A phenylalanine on a loop, next to a leucine-rich helical surface, marks this site on the target, a cyclin N-terminal domain-containing protein from Strongyloidea. The binder is a helical minibinder of 64 residues.

Target sequence: MFAPAQVAKANLNETFAEKFPHIHLTYSKLRSIKRDIWQLAKECDVDEYTVAHSFVYFERVVVKGLISKHNRKLVAGVAFLVAVKLNDYKKPVIVKVLERAEEILRISRREMLSFELPLCSALQFDLFPPPHHVEPHLRKILFSVL

Starting design: MITEKELEELIEKHPDSEELKKVVSKIMKDKAGIDLSDESISEIIKSPGGARAFKKLIKIEKNQ

The predicted pose of the binder on its target:
């Protein structure tokens, strides 16, 4: 008999796979990446709203079917970098984000910088989502339910 | 190569111009290897804050 957490995880992954058959990642792996991004933000003193903002970008890329096992950390890391820049954080924070992302996400600074415009293009530069798109992610962060 | 100031002026004063579309297309091709259609470029410029986001994210250095 499976532990309740293992059964709940399998159920969520099955529901996600049924709704989004073109997406090549499990729901649990998507949640794990979001926790890594929240850890990155805390280490760089970036606010919860900016993290939630990046999750809007990340989920839009996921829904478009552009995410895979190979690019998931890069997509999430660059989505966060873009959100940090657009929420007007200064260069010392941006440099720290690049440095900490290399350790936490195991991606290179060069990869992140060269993927920035491709990510924005995939999002059609629609990078200022309305507050009601951001708020569900923000609530999950604030209530520690990532 | 266009400067950041020239890009800002095109975005602000000439948002529907063919010159701005050519500049956006060239930057995306040069920096990202992406060939954008005219319609995709128009969607970027017309989206809420799209041109502003594009400007914020582009590093334009002389002689690039």
């Amino acid at each position: 008999m499976f532990a309740p957490a293992q059964v709940a995880k399998a159920n969520l992954n099955e529901t996600f796979a049924e709704k989004f058959p073109h997406i090549h990642l499990t729901y649990s792996k998507l949640r794990s990446i979001k926790r890594d991004i929240w850890q990155l933000a805390k280490e760089c003193d970036v606010d919860e709203y900016t993290v939630a903002h990046s999750f809007v970008y990340f989920e839009r890329v996921v829904v478009k079917g552009l995410i895979s096992k190979h690019n998931r950390k890069l997509v999430a890391g660059v989505a966060f970098l873009v959100a940090v820049k657009l929420n007007d954080y200064k260069k010392p924070v941006i440099v720290k984000v690049l440095e900490r992302a290399e350790e936490i996400l195991r991606i290179s600074r060069r990869e992140m910088l060269s993927f920035e415009l491709p990510l924005c293009s995939a999002l059609q530069f629609d990078l200022f989502p309305p507050p009601h798109h951001v708020e569900p992610h923000l609530r999950k962060i604030l209530f520690s339910v990532l | 190569m266009i400067t950041e100031k020239e890009l800002e002026e095109l975005i602000e004063k000439h948002p529907d111009s063919e010159e701005l579309k050519k500049v956006v297309s060239k930057i995306m091709k040069d920096k990202a290897g992406i060939d954008l259609s005219d319609e995709s470029i128009s969607e970027i410029i017309k989206s809420p804050g799209g041109a502003r986001a594009f400007k914020k994210l582009i590093k334009i250095e002389k002689n690039q």

Every structure and binding effect described here is computed, and none is measured. The target's loop carries Phe125 together with Gln124, Asp126, Leu127 and Phe128. Its helices supply Val82, Leu86, Leu117, Pro118 and Cys120, with charged Lys85 and Glu116 alongside. The binder approaches mainly through its second and fourth helices. Each mutant is made from, and compared with, the working design, meaning the best one so far.

## A53V

Binder Ala53, in helix 4, rests against the target's Leu127 and Phe128. The short version for A53V is that predicted binding is worse. The mutant has no reliable modelled pose, so its contacts cannot be read. Valine branches right beside the backbone and may be too wide for a space that suits a methyl group. Alanine stays.

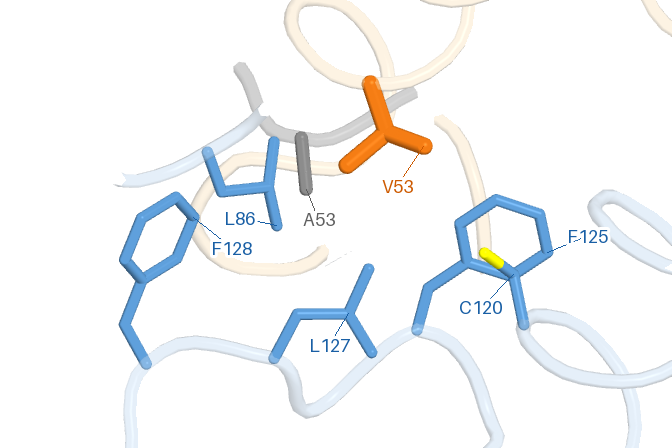
A53V near target Phe125, Leu127 and Phe128, with the old side chain gray, the new one orange and target residues blue. The close-ups each come from a single predicted structure, whose polar contacts are dashed; the description keeps to bonds found in a majority of the models.

## G50K

Binder Gly50, early in helix 4, only grazes target Phe125. The model gives G50K improved binding. The lysine lies against Phe125 and hydrogen-bonds to the target backbone at Gln124. Its hydrocarbon stem can cover the ring while its amine reaches a polar partner, which probably explains the gain. G50K joins the working design.

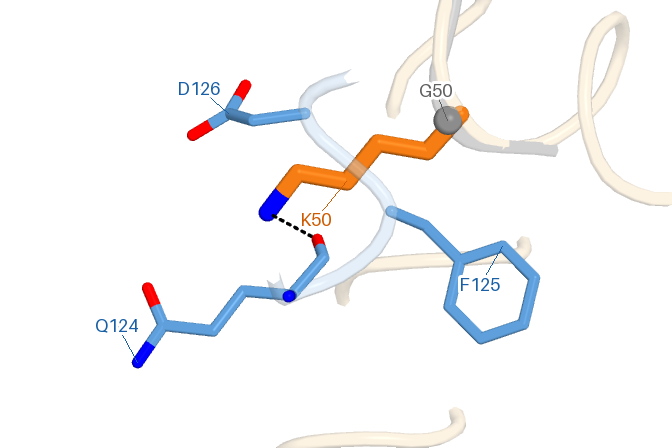
G50K with target Gln124, Phe125 and Asp126.

## A32L and E61Q

Binder Ala32, in helix 2, sits against target Pro118, while Glu61, in helix 4, brushes target Lys85 and Leu117. If A32L and E61Q are introduced, the predicted verdict is severe impairment. No dependable pose emerges. Leucine may crowd the close approach to Pro118, but the pair leaves the cause unresolved. Neither is kept.

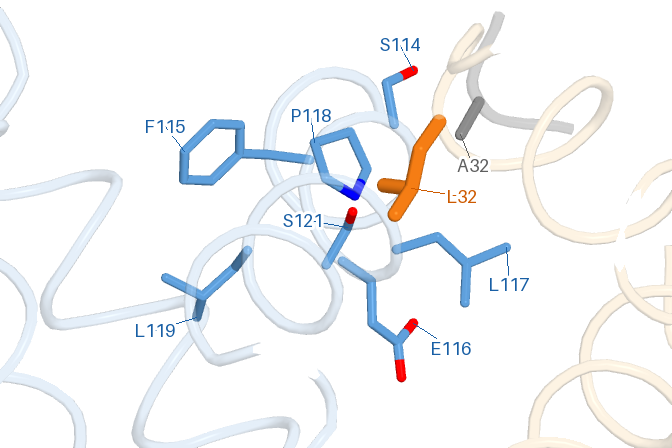
A32L, laid onto the earlier design's pose, near target Leu117 and Pro118.

## E61M

This mutant changes only binder Glu61, with its faint contact to target Lys85 and Leu117. In the model, E61M seems to enhance affinity. Methionine settles against target Glu116 and Leu117, although binder Leu57 loses its contact with target Cys120. Removing a negative charge near Glu116 and adding nonpolar surface beside Leu117 could both help. Met61 is carried forward.

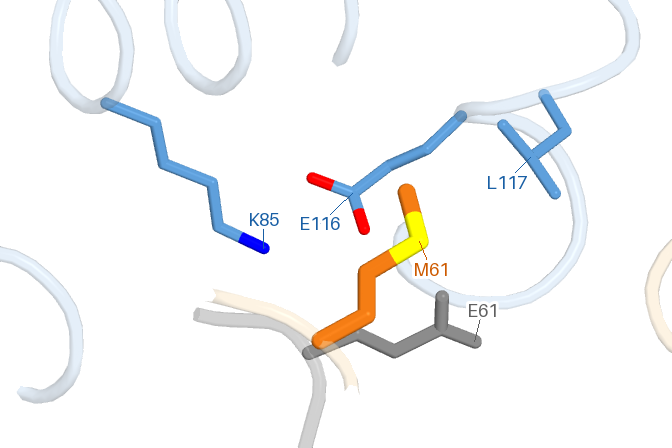
E61M with target Lys85, Glu116 and Leu117.

## R52I and Q64F

Binder Arg52, in helix 4, leans on target Phe128, and the terminal Gln64 skims target Lys85, Leu113 and Glu116. R52I with Q64F is predicted to bind worse. Isoleucine still meets Phe128, and the new phenylalanine reaches target Lys91, Ile94, Val95 and Leu98. Binder Leu57 regains Cys120, but binder Lys56 loses a hydrogen bond to the target's Leu86 backbone. The added contacts evidently fail to compensate for some cost, which cannot be assigned to either substitution. Both are dropped.

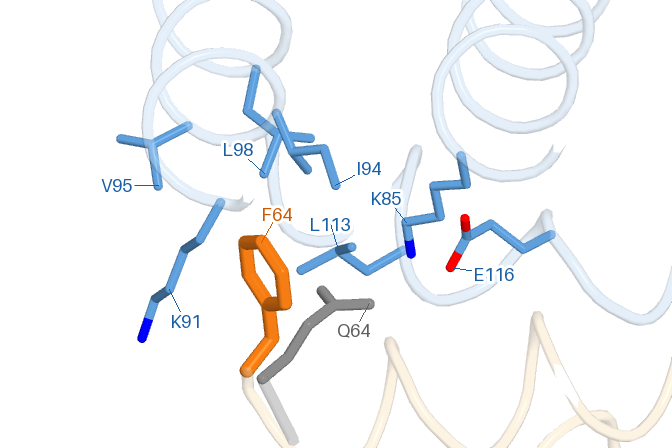
Q64F with target Lys85, Lys91, Ile94, Val95 and Leu98.

## R52K and I60L

Binder Arg52 contacts target Phe128, and Ile60, further along helix 4, contacts target Lys85. Model output for R52K with I60L shows improved binding. Both new residues keep the same partners, so the contacts do not explain the gain. Leucine generally suits a helix better than isoleucine does, which may contribute. Both enter the working design.

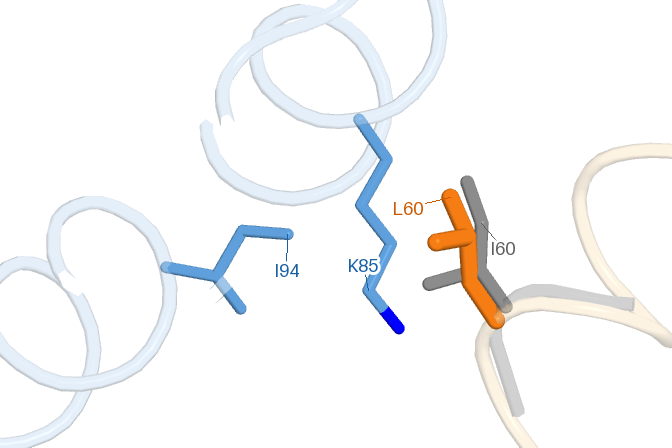
I60L with target Lys85 and Ile94.

## M61K

Binder Met61 lies against target Glu116 and Leu117. With M61K, binding is expected to be impaired. The lysine keeps Leu117, forms a salt bridge with Glu116 and hydrogen-bonds to the target's Leu113 backbone. Elsewhere, hydrogen bonds disappear between binder Lys56 and target Leu86, and between binder Gln64 and target Lys85. In this setting those losses may outweigh the new charge pair. Methionine remains.

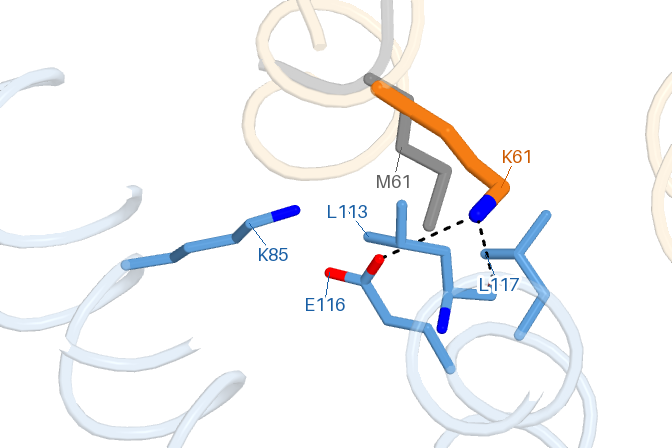
M61K with target Leu113, Glu116 and Leu117.

## M28P and K50Q

Binder Met28, in helix 2, spans target Leu117 and Phe125. Binder Lys50 touches target Phe125 and Asp126 and bonds to the Gln124 backbone. Together, M28P and K50Q seem to diminish predicted affinity sharply. The model finds no convincing pose. Proline can disrupt a helix, and glutamine gives up lysine's charge and reach, so either could be responsible. The working design is unchanged.

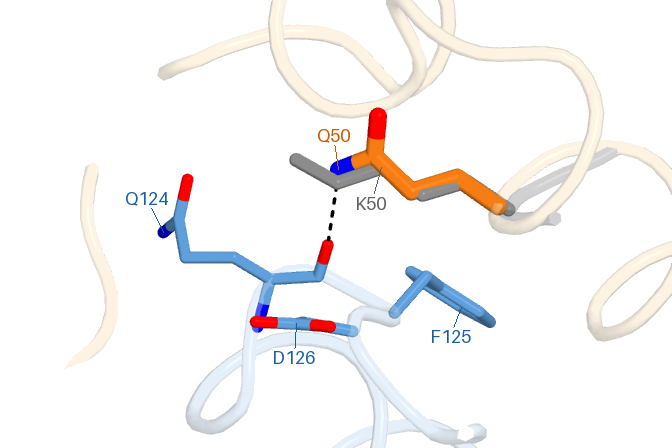
K50Q with target Gln124, Phe125 and Asp126.

## K31L, I34V and M61K

Binder Lys31, in helix 2, touches target Leu117, and Ile34, in the following loop, touches Pro118. Binder Met61 meets Glu116 and Leu117. For K31L, I34V and M61K together, better binding is predicted. Leu31 and Val34 keep their predecessors' partners, and Lys61 again engages Glu116 and the Leu113 backbone. Binder Leu57 gains target Phe125, while binder Lys50 and Asn63 lose hydrogen bonds to target Gln124 and Lys91, respectively.

Because M61K alone is unfavorable in the same design, the gain appears to need at least one of its companions. One possibility is that Leu31 gives Leu117 the nonpolar cover that methionine had supplied. All three are carried forward.

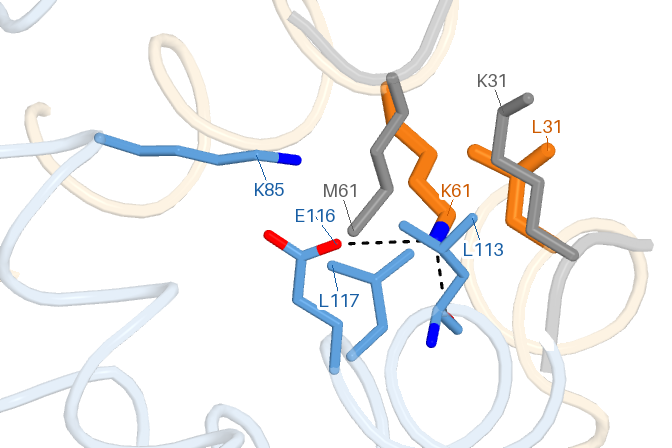
M61K and K31L with target Leu113, Glu116 and Leu117.

## V23A, S47N and I58A

Binder Val23, in helix 2, and Ser47, in a loop, have no lasting target contact, whereas Ile58, in helix 4, presses on target Leu117. The model reports greatly impaired binding for V23A, S47N and I58A combined. None of the new residues holds a target contact, and binder Leu57 loses Phe125. A gap beside Leu117 is a plausible cause, though the other substitutions could affect the binder's fold. None is retained.

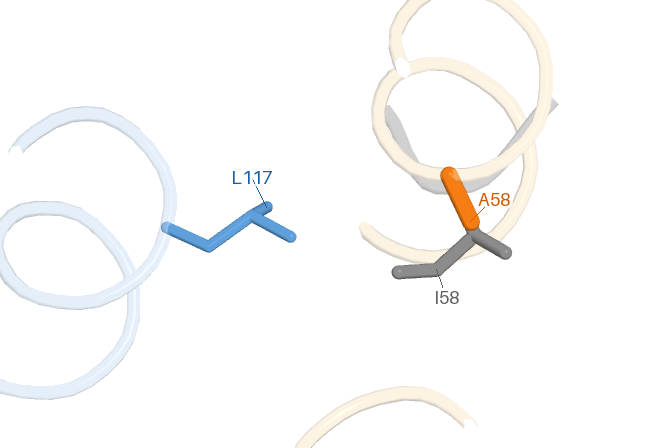
I58A with target Leu117.

## K50R, L57E and Q64K

Binder Lys50 lies on target Phe125 and Asp126, and Gln64 hydrogen-bonds to target Lys85. Binder Leu57, in helix 4, nests among target Val82, Leu86, Cys120 and Phe125. If K50R, L57E and Q64K are introduced, the computed verdict is a large impairment. The pose becomes unreliable. Placing glutamate's charge in a nonpolar pocket is the likeliest cause, although this mutant does not isolate it. All are set aside.

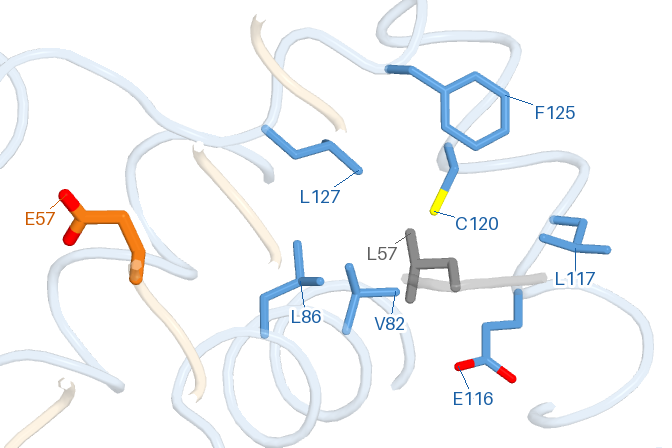
L57E, laid onto the earlier design's pose, among target Val82, Leu86, Cys120 and Phe125.

## K50N and L57W

Here binder Lys50, on target Phe125 and Asp126, changes along with Leu57, in the pocket beside target Leu86. K50N with L57W appears to cut modelled affinity steeply. No trustworthy pose is found. Tryptophan may overfill the pocket, and asparagine may be too short to do lysine's work. Their effects cannot be separated, and neither is kept.

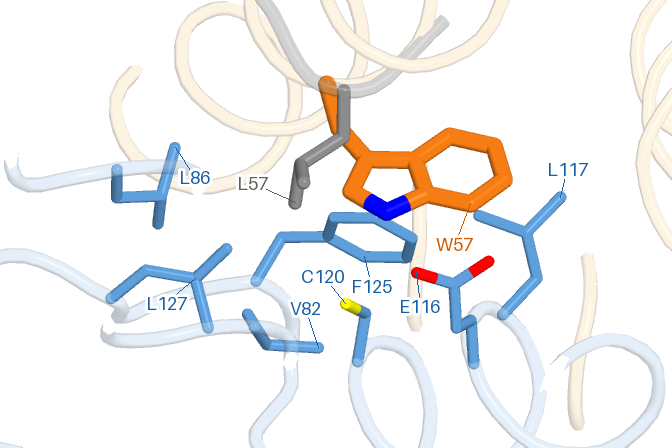
L57W among target Val82, Leu86, Cys120 and Phe125.

## A32G, K52F and K61R

Binder Ala32 touches target Leu117 and Pro118, Lys52 touches Phe128, and Lys61 bonds to Glu116 and the Leu113 backbone. The short version for A32G, K52F and K61R is little change in predicted binding. Glycine makes only faint contact, phenylalanine keeps Phe128, and arginine preserves lysine's bonds while also resting on Leu113. Binder Lys50 trades packing on Asp126 for a salt bridge and regains the Gln124 backbone. Binder Ala53 shifts from target Leu127 and Phe128 to Leu86. Gains and losses may cancel, and the working design stands.

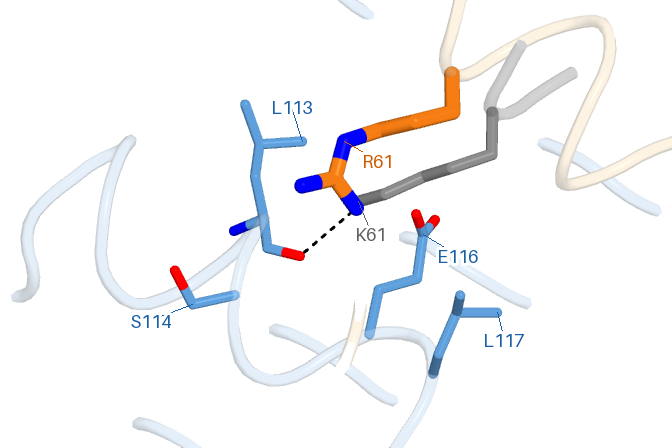
K61R with target Leu113, Glu116 and Leu117.

## K50L

Binder Lys50, against target Phe125 and Asp126, now changes by itself. Predicted binding for K50L is badly impaired. The model cannot place the mutant with confidence, so nonpolar bulk alone does not seem to replace lysine. A branched side chain may crowd this polar edge of the loop, which glycine leaves clear and a slender, charged chain can follow. Lysine stays.

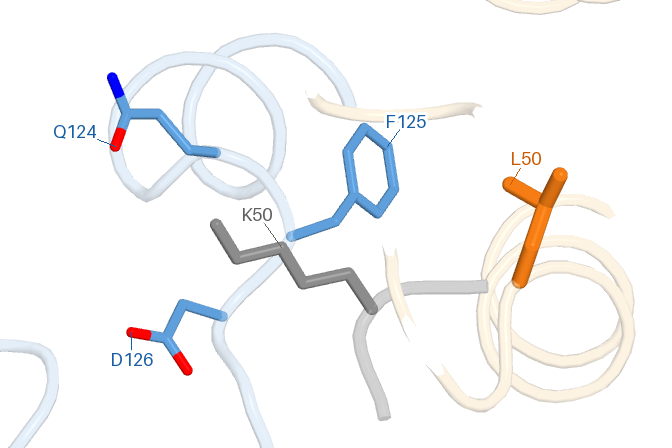
K50L, laid onto the earlier design's pose, near target Gln124, Phe125 and Asp126.

## G49F, L57F and L60Y

In helix 4, binder Gly49 grazes target Phe125 and Phe128, Leu57 fills its pocket, and Leu60 rests on target Lys85. With G49F, L57F and L60Y, the expected result is impaired binding. Phe49 meets Phe128, and Tyr60 adds a hydrogen bond to the Lys85 backbone. Phe57 contacts Val82, Lys85, Leu86 and Cys120 but not Phe125, and binder Met28 loses Leu117. The added rings may together nudge the binder out of its close fit. None is adopted.

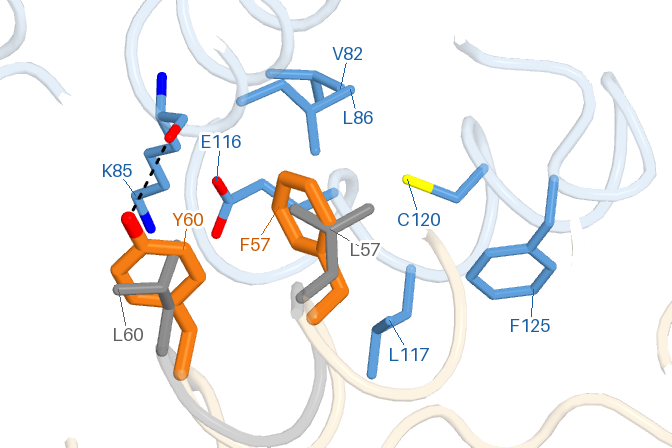
L57F and L60Y with target Val82, Lys85, Leu86, Cys120 and Phe125.

## I58A

This mutant alters only binder Ile58, which presses on target Leu117. I58A seems to reduce computed affinity drastically. No credible pose remains. This substitution is therefore enough for a loss as large as the one seen alongside V23A and S47N. Isoleucine's bulk probably seals the interface at Leu117 and may also support the binder's own core. It is retained.

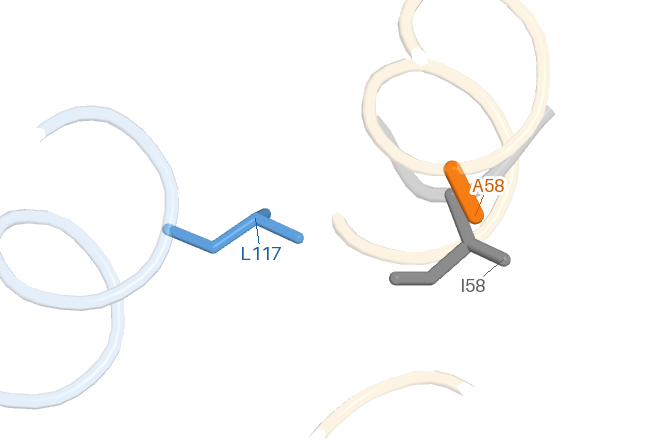
I58A beside target Leu117.

## E43D and K46H

Binder Glu43 and Lys46, in helix 3, make no persistent contact with the target. E43D with K46H is expected to give better binding. Asp43 just brushes target Gln124, and His46 has no stable partner there, so the contacts offer little explanation. Both substitutions are kept.

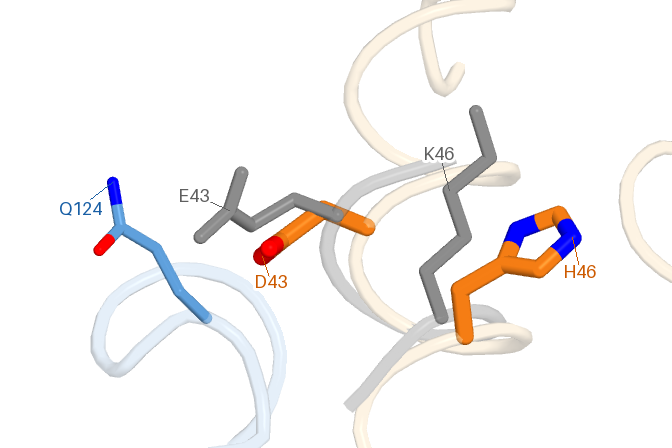
E43D and K46H with target Gln124.

## What the target wants

The best design overall carries K31L, I34V, E43D, K46H, G50K, R52K, I60L and E61K. It is predicted to bind far better than the starting design, with a confidently modelled interface.

Final design: MITEKELEELIEKHPDSEELKKVVSKIMKDLAGVDLSDESISDIIHSPGKAKAFKKLIKLKKNQ

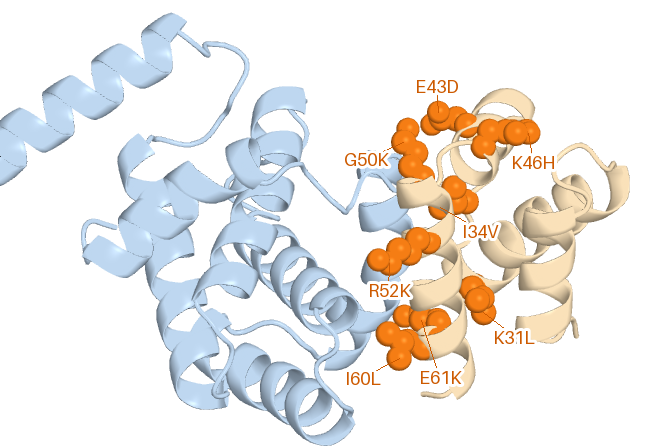
The whole final complex, with the target pale blue, the binder pale orange and the side chains that differ from the start as orange spheres.

The predictions favor a closely fitted nonpolar center. Binder Ile58 and Leu31 cover target Leu117, while Met28, Ile44 and Phe54 gather around target Phe125. Leucine at binder position 57 suits the pocket of target Val82, Leu86 and Cys120. Small residues are favored at binder position 53, facing Leu127 and Phe128, and probably at 32, facing Pro118.

At the rim, the predictions favor long, positively charged side chains. Binder Lys50 runs along target Phe125 and Asp126, and Lys56 pairs with target Asp88. Binder Lys61 pairs with target Glu116, but improves on methionine only in the company of K31L and I34V.

The clearest things to avoid are shrinking Ile58 to alanine, enlarging Ala53 to valine and putting leucine at position 50. Glutamate or an aromatic ring at 57, leucine at 32 and proline at 28 also look unfavorable, though each appears only in combination. Extra contacts at the edge are no guarantee of better predicted binding, especially when existing ones are lost in exchange.